Mutations in a minibinder against a winged helix-turn-helix regulator

The surface covered by this binder spans helices, strands and connecting loops of a winged helix-turn-helix transcriptional regulator from Bacillota. It offers a mix of aromatic rings, charged side chains and exposed backbone. The binder, 93 residues long, faces it with its third and fourth helices.

Target sequence: MENTTAVLKAVADDTRMKIVKLLLQYNYCVGALARRLELTEAAVSQHIKVLREAGLLVGEKRGHFMHYDVDREQLRTLASELEKLAEIKKEECKPQDEACTKKKENTHHRDCKCHKS

Starting binder sequence: SYEIVRRRIIEKIEKNHPEFLPALLEVISEILNSLEEKLGGKEISQPLLEYIVQETTEETLDKTYESKLKGMTDAELERIMRDINRVAIKQLQ

The two are predicted to dock like this:
């Protein structure tokens, strides 16, 4: 979860999400990203640094030139962790909880705030 | 016209990287010949144009490094590539 939080924080930005999407489609260099996003190269480099430090981008030298690729397994891990959150089941009222299990003669205790999921 | 693109690239290199211009003259021509072959007057989206220019410039610089560009650092090649790509994309869009 700690690495997942770092990745989530890194992509919780409109510009960085656009950078990730672009790099999944094409191998843009920093200059090309800057032109496409209408940002300075310095600003793009700073965004790339954030994504790299979170582990979502990997730098690779091809020939004489640096390329950045998206670590697709980090994306898949993030998606899996988010699905796990959606699957957390609400706790039911415990049978030992007097508010939830106590049954009065002729009445059922309606004020229990326990919910089934 | 690719001759206009070539002239604009040479002007940019002469301004920003004059020490490398003699080594780059033939390389620039190779880049533009390859771009002309790949683009062939086709209608190309802006992102695809940028990608093709970037890949062609890198490929050509890498291919010609040992014979024509040896001694340039990777940082110098990156700056040269950025200038070539900026001019080519502007002129070809």
């Amino acid at each position: 979860m700690e690495n997942t939080t770092a990745v989530l924080k890194a992509v919780a930005d409109d510009t960085r999400m656009k950078i990730v999407k672009l790099l999944l489609q094409y191998n843009y260099c920093v200059g090309a990203l800057a032109r496409r996003l209408e940002l300075t190269e310095a600003a793009v480099s700073q965004h790339i640094k954030v994504l790299r430090e979170a582990g979502l981008l990997v730098g690779e030298k091809r020939g004489h030139f640096m390329h950045y690729d998206v670590d697709r397994e980090q994306l898949r891990t993030l998606a899996s962790e988010l699905e796990k959150l959606a699957e957390i089941k609400k706790e039911e009222c415990k049978p030992q909880d007097e508010a939830c299990t106590k049954k009065k003669e002729n009445t059922h205790h309606r004020d229990c705030k326990c919910h089934k999921s | 016209s690719y001759e206009i693109v070539r002239r604009r690239i040479i002007e940019k290199i002469e301004k920003n990287h004059p020490e490398f211009l003699p080594a780059l003259l033939e390389v620039i021509s190779e880049i533009l010949n390859s771009l002309e072959e790949k683009l062939g007057g086709k209608e190309i989206s802006q992102p695809l144009l940028e990608y093709i220019v970037q890949e062609t410039t890198e490929e050509t610089l890498d291919k010609t490094y040992e014979s024509k560009l040896k001694g340039m650092t990777d940082a110098e090649l990156e700056r040269i590539m950025r200038d070539i790509n900026r001019v080519a994309i502007k002129q070809l869009q």

All structures and binding changes here are computed, and none has been checked by measurement. Each variant is made from and compared with the reference, the best design so far, beginning with the starting binder. Mutations always belong to the binder.

Problem 1. Does E58H favour binding or disfavour it?

Solution. It strongly disfavours predicted binding. On binder helix 3, E58 lies against target F65 and H67 and hydrogen-bonds to H67. Histidine may lack the reach or charge that suits this spot, but the variant cannot be placed reliably on the target, so its contacts are unknown.

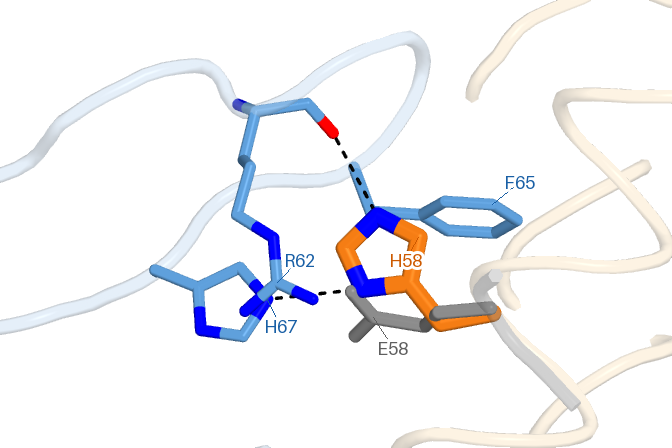
E58H, with the old side chain in gray, the new one in orange, and target R62, F65 and H67 in blue. Throughout, dashed lines are the polar contacts of just the one model drawn; the text counts only contacts that most of the models share.

Problem 2. Categorise the combination P47E, Y51F, D62N and M81H: affinity-enhancing, affinity-reducing, or affinity-neutral.

Solution. Affinity-reducing, by prediction. In the reference, binder D62 hydrogen-bonds to the backbone of target H64, and both D62 and binder M81 rest on target F65. Binder P47 and Y51 only graze the surface. The variant's placement is uncertain, and no single mutation can be blamed.

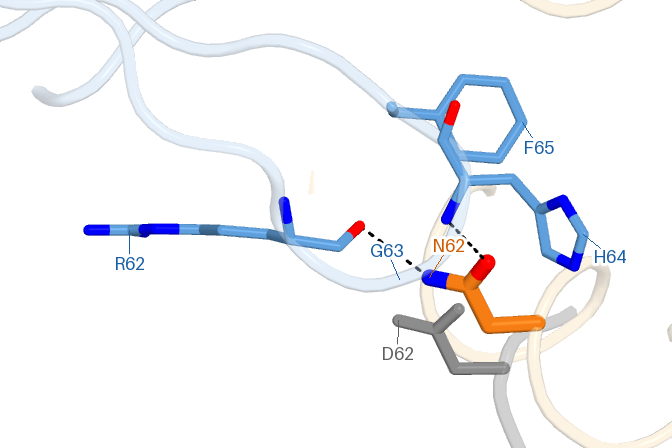
D62N beside target R62, G63, H64 and F65.

Problem 3. Statement: E58D would impair recognition of the target. True?

Solution. True, recognition is predicted to suffer. Aspartate keeps the negative charge but is one methylene shorter. No dependable complex emerges, though the result suggests that the acid needs glutamate's length to reach target H67.

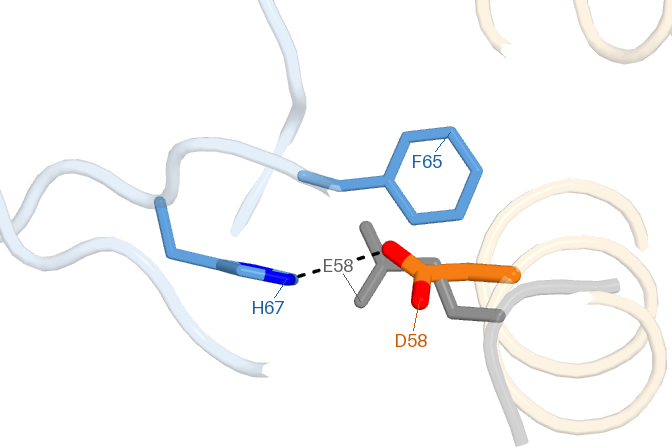
E58D beside target F65 and H67.

Problem 4. Could R86G weaken the interaction with the target?

Solution. Unlikely; it is predicted to strengthen it greatly. On binder helix 4, R86 forms a salt bridge with target E41, whereas glycine merely brushes target R35. Meanwhile helix 3 gains contacts: binder P47 makes a backbone hydrogen bond to target Y28, and binder P47 and E50 settle against target R36. The arginine may have held the binder in a less favourable position despite its salt bridge. R86G is carried forward.

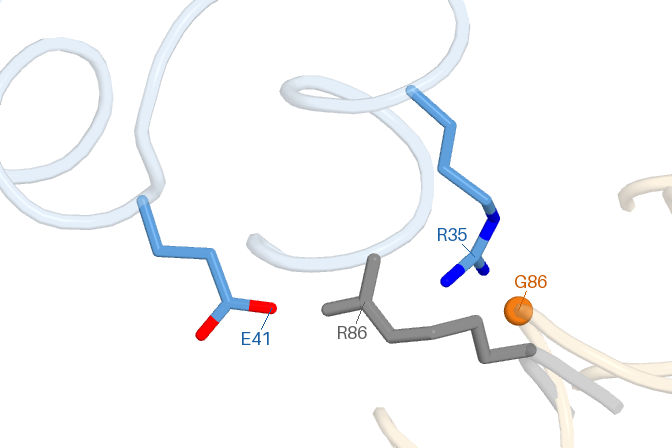
R86G near target R35 and E41.

Problem 5. Tighter or looser binding after L77A?

Solution. Much looser, as computed. On binder helix 4, L77 covers target H64 and F65, while alanine reaches only F65. The salt bridge from binder E50 to target R35 also goes, as does the contact of binder I89 with that arginine. Leucine's bulk probably fills a space that a methyl group leaves open.

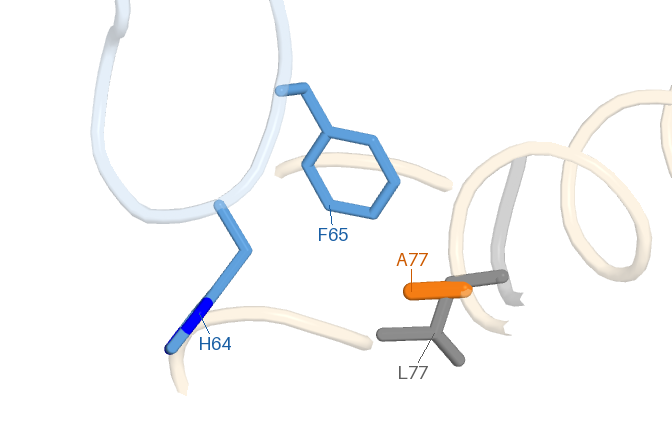
L77A next to target H64 and F65.

Problem 6. Would you expect E50F, Q54V, L61V and D62T together to loosen this binder's hold on the target?

Solution. Yes, the modelled hold loosens greatly. All four sit on binder helix 3. In the reference, E50 pairs with target R35, Q54 hydrogen-bonds to the backbone of target N27 and C29, L61 touches target F65, and D62 bonds to the backbone of target H64. Phenylalanine and valine side chains cannot replace polar bonds, and valine and threonine suit helices poorly. Either could matter, but the variant yields no trustworthy structure to inspect.

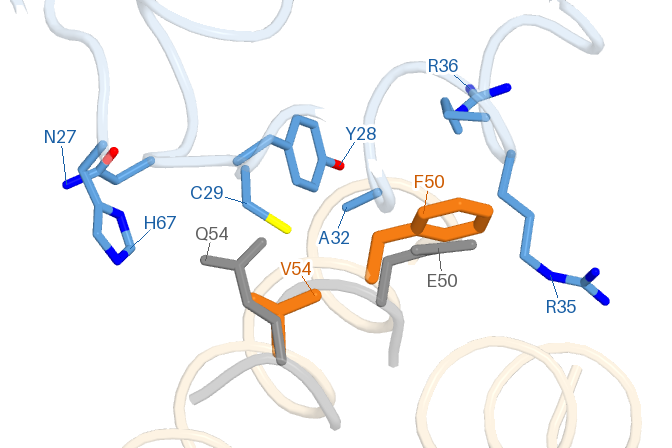
E50F and Q54V among target N27, Y28, C29, A32, R35, R36 and H67.

Problem 7. Do L61V, D62W, Y65H and G86D together favour binding or disfavour it?

Solution. They heavily disfavour it in the prediction. Binder L61, D62 and Y65 together cradle target H64 and F65. Reshaping all three plausibly spoils that fit, although the new arrangement is unresolved and the effect of G86D cannot be separated.

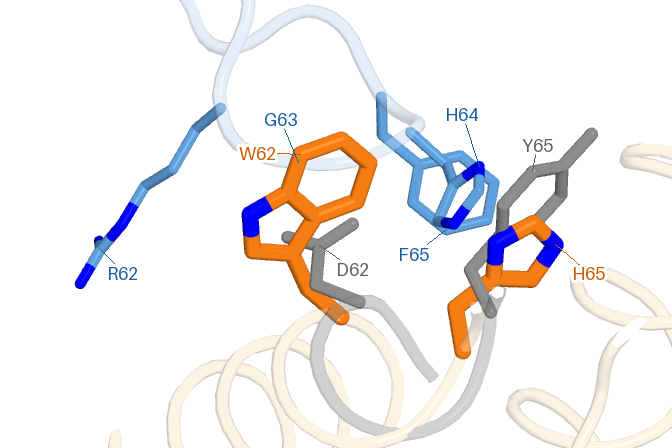
D62W and Y65H beside target R62, G63, H64 and F65.

Problem 8. Categorise N85M: affinity-enhancing, affinity-reducing, or affinity-neutral.

Solution. Strongly affinity-enhancing, as modelled. On binder helix 4, N85 hardly reaches target R35, whereas methionine lies against both target A32 and R35. A flexible nonpolar chain probably suits the alanine methyl and the arginine's hydrocarbon stem. Binder E50 also gains a hydrogen bond to target Y28 and a salt bridge to target R36, and binder Q54 meets target A32, while binder P47 and L48 lose contacts. N85M joins R86G in the reference.

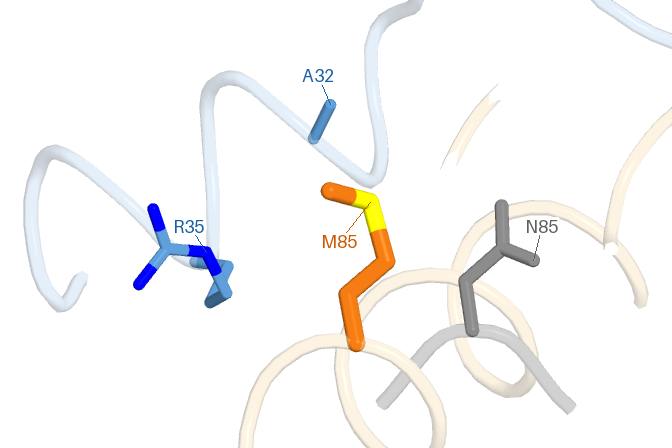
N85M next to target A32 and R35.

Problem 9. Statement: R82N would impair recognition of the target. True?

Solution. True, predicted recognition is impaired. In this reference, R82 of binder helix 4 stretches along target G31, A34 and R35 and hydrogen-bonds to the backbone of target L39. Asparagine trades all this for a hydrogen bond to target E41, and binder E50 loses its bonds to target Y28 and R35. In this setting, the new bond seems too little compensation.

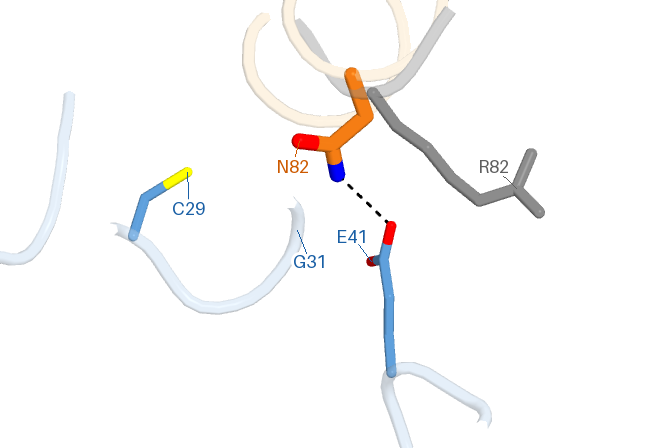
R82N near target C29, G31 and E41, with the old binder laid onto the new pose.

Problem 10. Could E58V weaken the interaction with the target?

Solution. Yes, a large weakening is predicted. Binder E58 now forms a salt bridge with target R62 as well as its hydrogen bond to target H67. Valine retains only the contact with target F65, and binder E78 loses its bond to the backbone of target M66. Nonpolar contact alone appears insufficient at position 58.

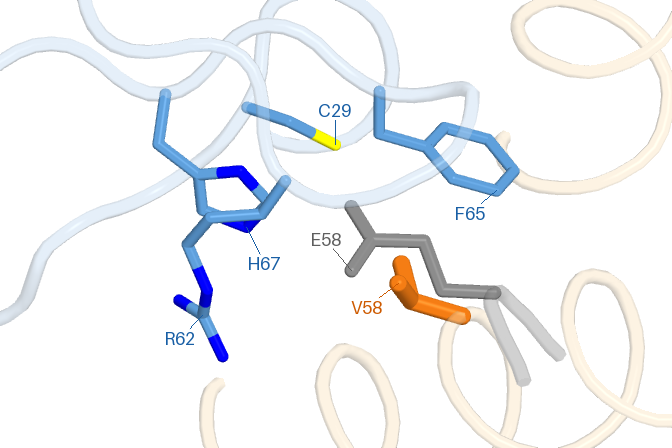
E58V among target C29, R62, F65 and H67.

Problem 11. Tighter or looser binding after Q46P?

Solution. Neither, really, according to the prediction. Binder Q46 has no lasting contact with the target, and proline only skims target R36. Neighbouring contacts are reshuffled, with both gains and losses. The position lies near the start of helix 3, where proline is generally easier to accommodate than mid-helix. The reference stays as it is.

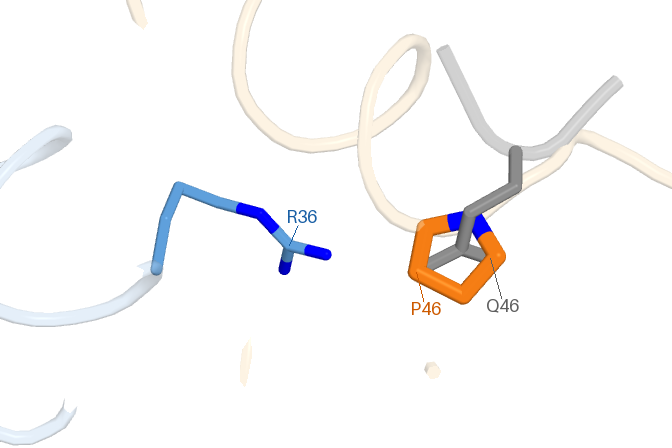
Q46P near target R36.

Problem 12. Would you expect M81W to loosen this binder's hold on the target?

Solution. Yes, the computed hold loosens sharply. On binder helix 4, M81 fits against target C29, G31 and F65. Tryptophan keeps these partners and adds target A32, yet binder E50 loses its bonds to target Y28 and R35. The rigid ring may shift the binder, so extra local contact need not mean a better overall fit.

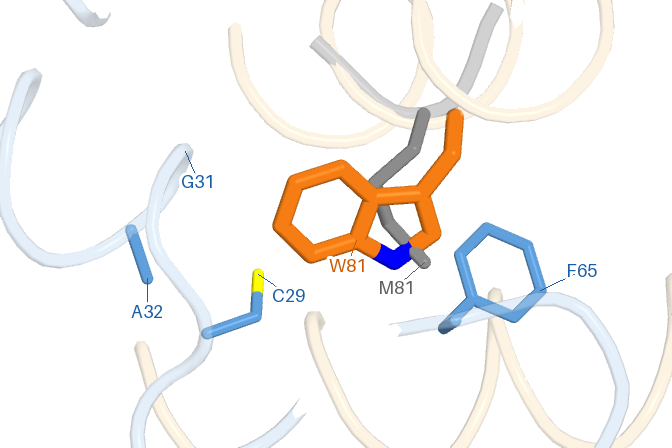
M81W among target C29, G31, A32 and F65, with the old binder superimposed on the new pose.

Problem 13. Does E58S favour binding or disfavour it?

Solution. It greatly disfavours modelled binding. Serine still touches target F65 but loses the links to target R62 and H67. Together with histidine, aspartate and valine, it suggests that this position needs both length and negative charge.

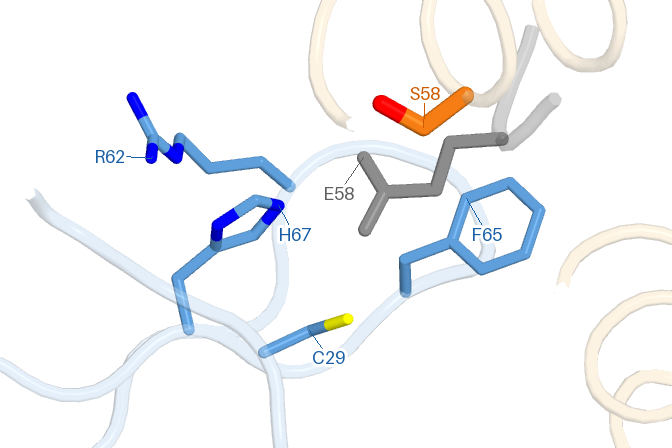
E58S among target C29, R62, F65 and H67.

Problem 14. Categorise R82W: affinity-enhancing, affinity-reducing, or affinity-neutral.

Solution. Affinity-reducing, as computed. Tryptophan leans on target V30, G31 and E41, but gives up arginine's contacts with target A34 and R35 and its bond to the backbone of target L39. As with R82N, the salt bridge between binder E50 and target R35 disappears, which may contribute to both results.

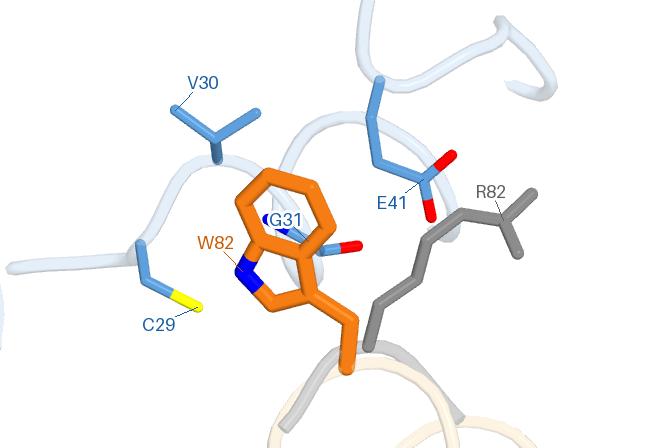
R82W near target C29, V30, G31 and E41, with the old binder overlaid on the new pose.

Problem 15. Statement: Q46P, M81K, R82N and I89V together would impair recognition of the target. True?

Solution. Not true; recognition is predicted to improve. Binder K81 keeps methionine's contact with target F65 but leaves target C29 and G31. Binder N82 hydrogen-bonds to target E41 and makes a backbone hydrogen bond with target R35. Binder V89 no longer reaches R35, and binder P46 just grazes target R36.

Alone, R82N is unfavourable and Q46P neutral, so the gain may come from M81K, I89V or the way the four combine. Unlike R82N alone, the combination preserves the salt bridge from binder E50 to target R35. All four mutations enter the reference.

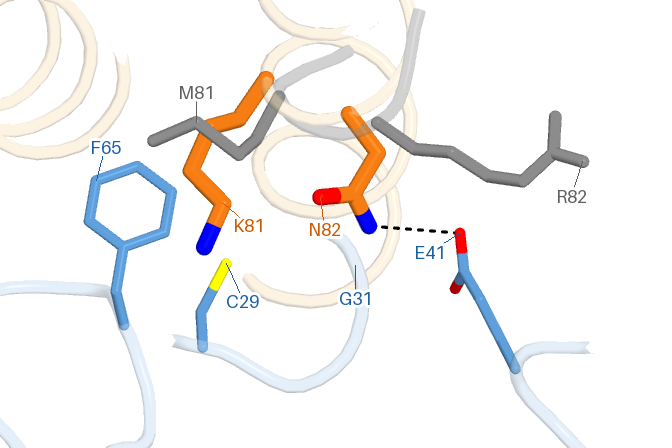
R82N and M81K near target C29, G31, E41 and F65, with the old binder laid onto the new pose.

Problem 16. Could G86K weaken the interaction with the target?

Solution. Unlikely; it is expected to stay similar. Lysine lies along target R35, which glycine scarcely meets, and other contacts hold steady. The earlier benefit of R86G therefore probably reflects no strict need for a tiny or uncharged residue. The reference keeps glycine.

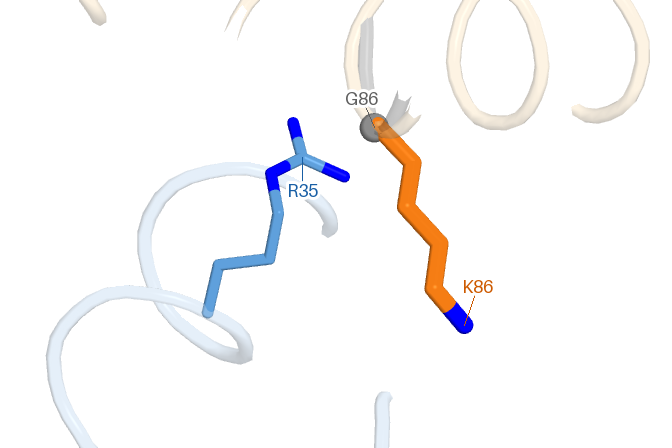
G86K beside target R35.

Problem 17. Tighter or looser binding after E50R, E55Q, D62L and G86S?

Solution. Far looser, by prediction. Binder helix 3 loses three acids, and with them the salt bridges from E50 to target R35 and from E55 to target R62. Binder L62 still sits against target G63, H64 and F65 but lacks aspartate's hydrogen bond to the backbone, while binder S86 touches target R35. A poorer charge match to this arginine-rich surface is a likely cause, though no mutation is isolated.

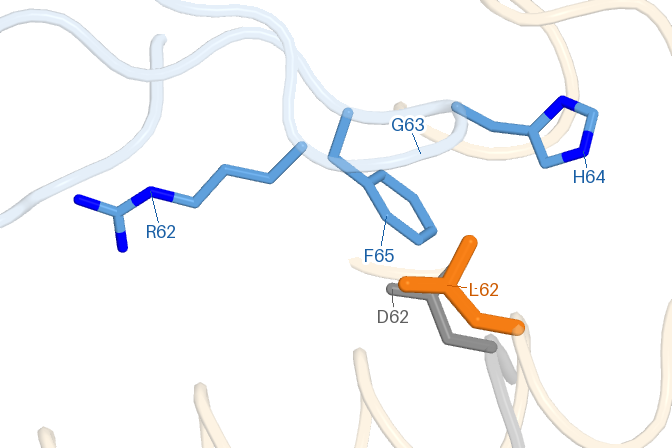
D62L beside target R62, G63, H64 and F65.

Problem 18. Would you expect L61F to loosen this binder's hold on the target?

Solution. No, the predicted hold is essentially unchanged. Leucine and phenylalanine both rest against target F65, and binder D62 merely loses contact with target G63. Either hydrophobic side chain seems adequate, and leucine stays.

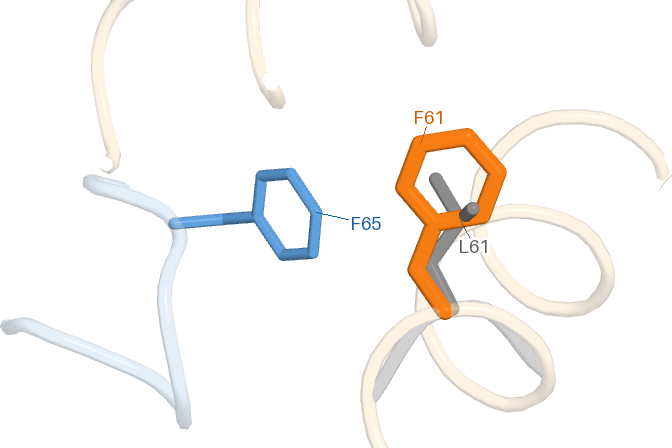
L61F next to target F65.

Problem 19. Does N82D favour binding or disfavour it?

Solution. Neither, it seems from the prediction. Aspartate loses asparagine's hydrogen bonds and puts a negative charge near target E41. Elsewhere, binder D74 gains contact with target K61, and binder E78 meets target F65 and bonds to the backbone of target M66. These gains may offset the repulsion, though the contacts do not settle the matter. Asparagine stays.

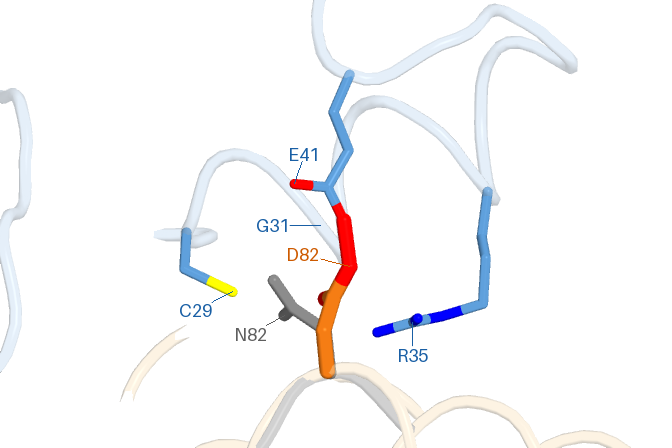
N82D among target C29, G31, R35 and E41.

The best design overall is the variant from Problem 15, which carries Q46P, M81K, R82N, N85M, R86G and I89V. It is predicted to bind far better than the starting binder, and its interface is modelled with confidence.

Final binder sequence: SYEIVRRRIIEKIEKNHPEFLPALLEVISEILNSLEEKLGGKEISPPLLEYIVQETTEETLDKTYESKLKGMTDAELERIKNDIMGVAVKQLQ

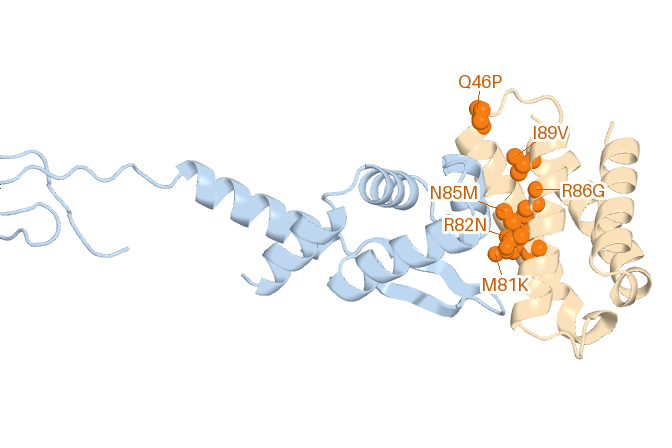
The whole final complex, with the target in pale blue, the binder in pale orange, and side chains that differ from the start as orange spheres.

Against this target, the predictions favour an acidic face on binder helix 3. The clearest preference is for glutamate at 58, reaching target R62 and H67. Binder E50 and E55 pair with target arginines, and binder Q54 and D62 hydrogen-bond to exposed target backbone, although these four are tested only in combinations. The predictions also favour substantial nonpolar side chains: leucine at 77 against target H64 and F65, leucine or phenylalanine at 61 against target F65, and methionine at 85 against target C29 and R35.

Binder position 46 accepts glutamine or proline, position 86 accepts glycine or lysine, and the choice at 82 is best judged together with the residues around it. The predictions argue against shortening or neutralising E58, stripping several acids from helix 3, shrinking L77 to alanine, placing tryptophan at 81 or 82, and keeping arginine at 86 for the sake of its salt bridge.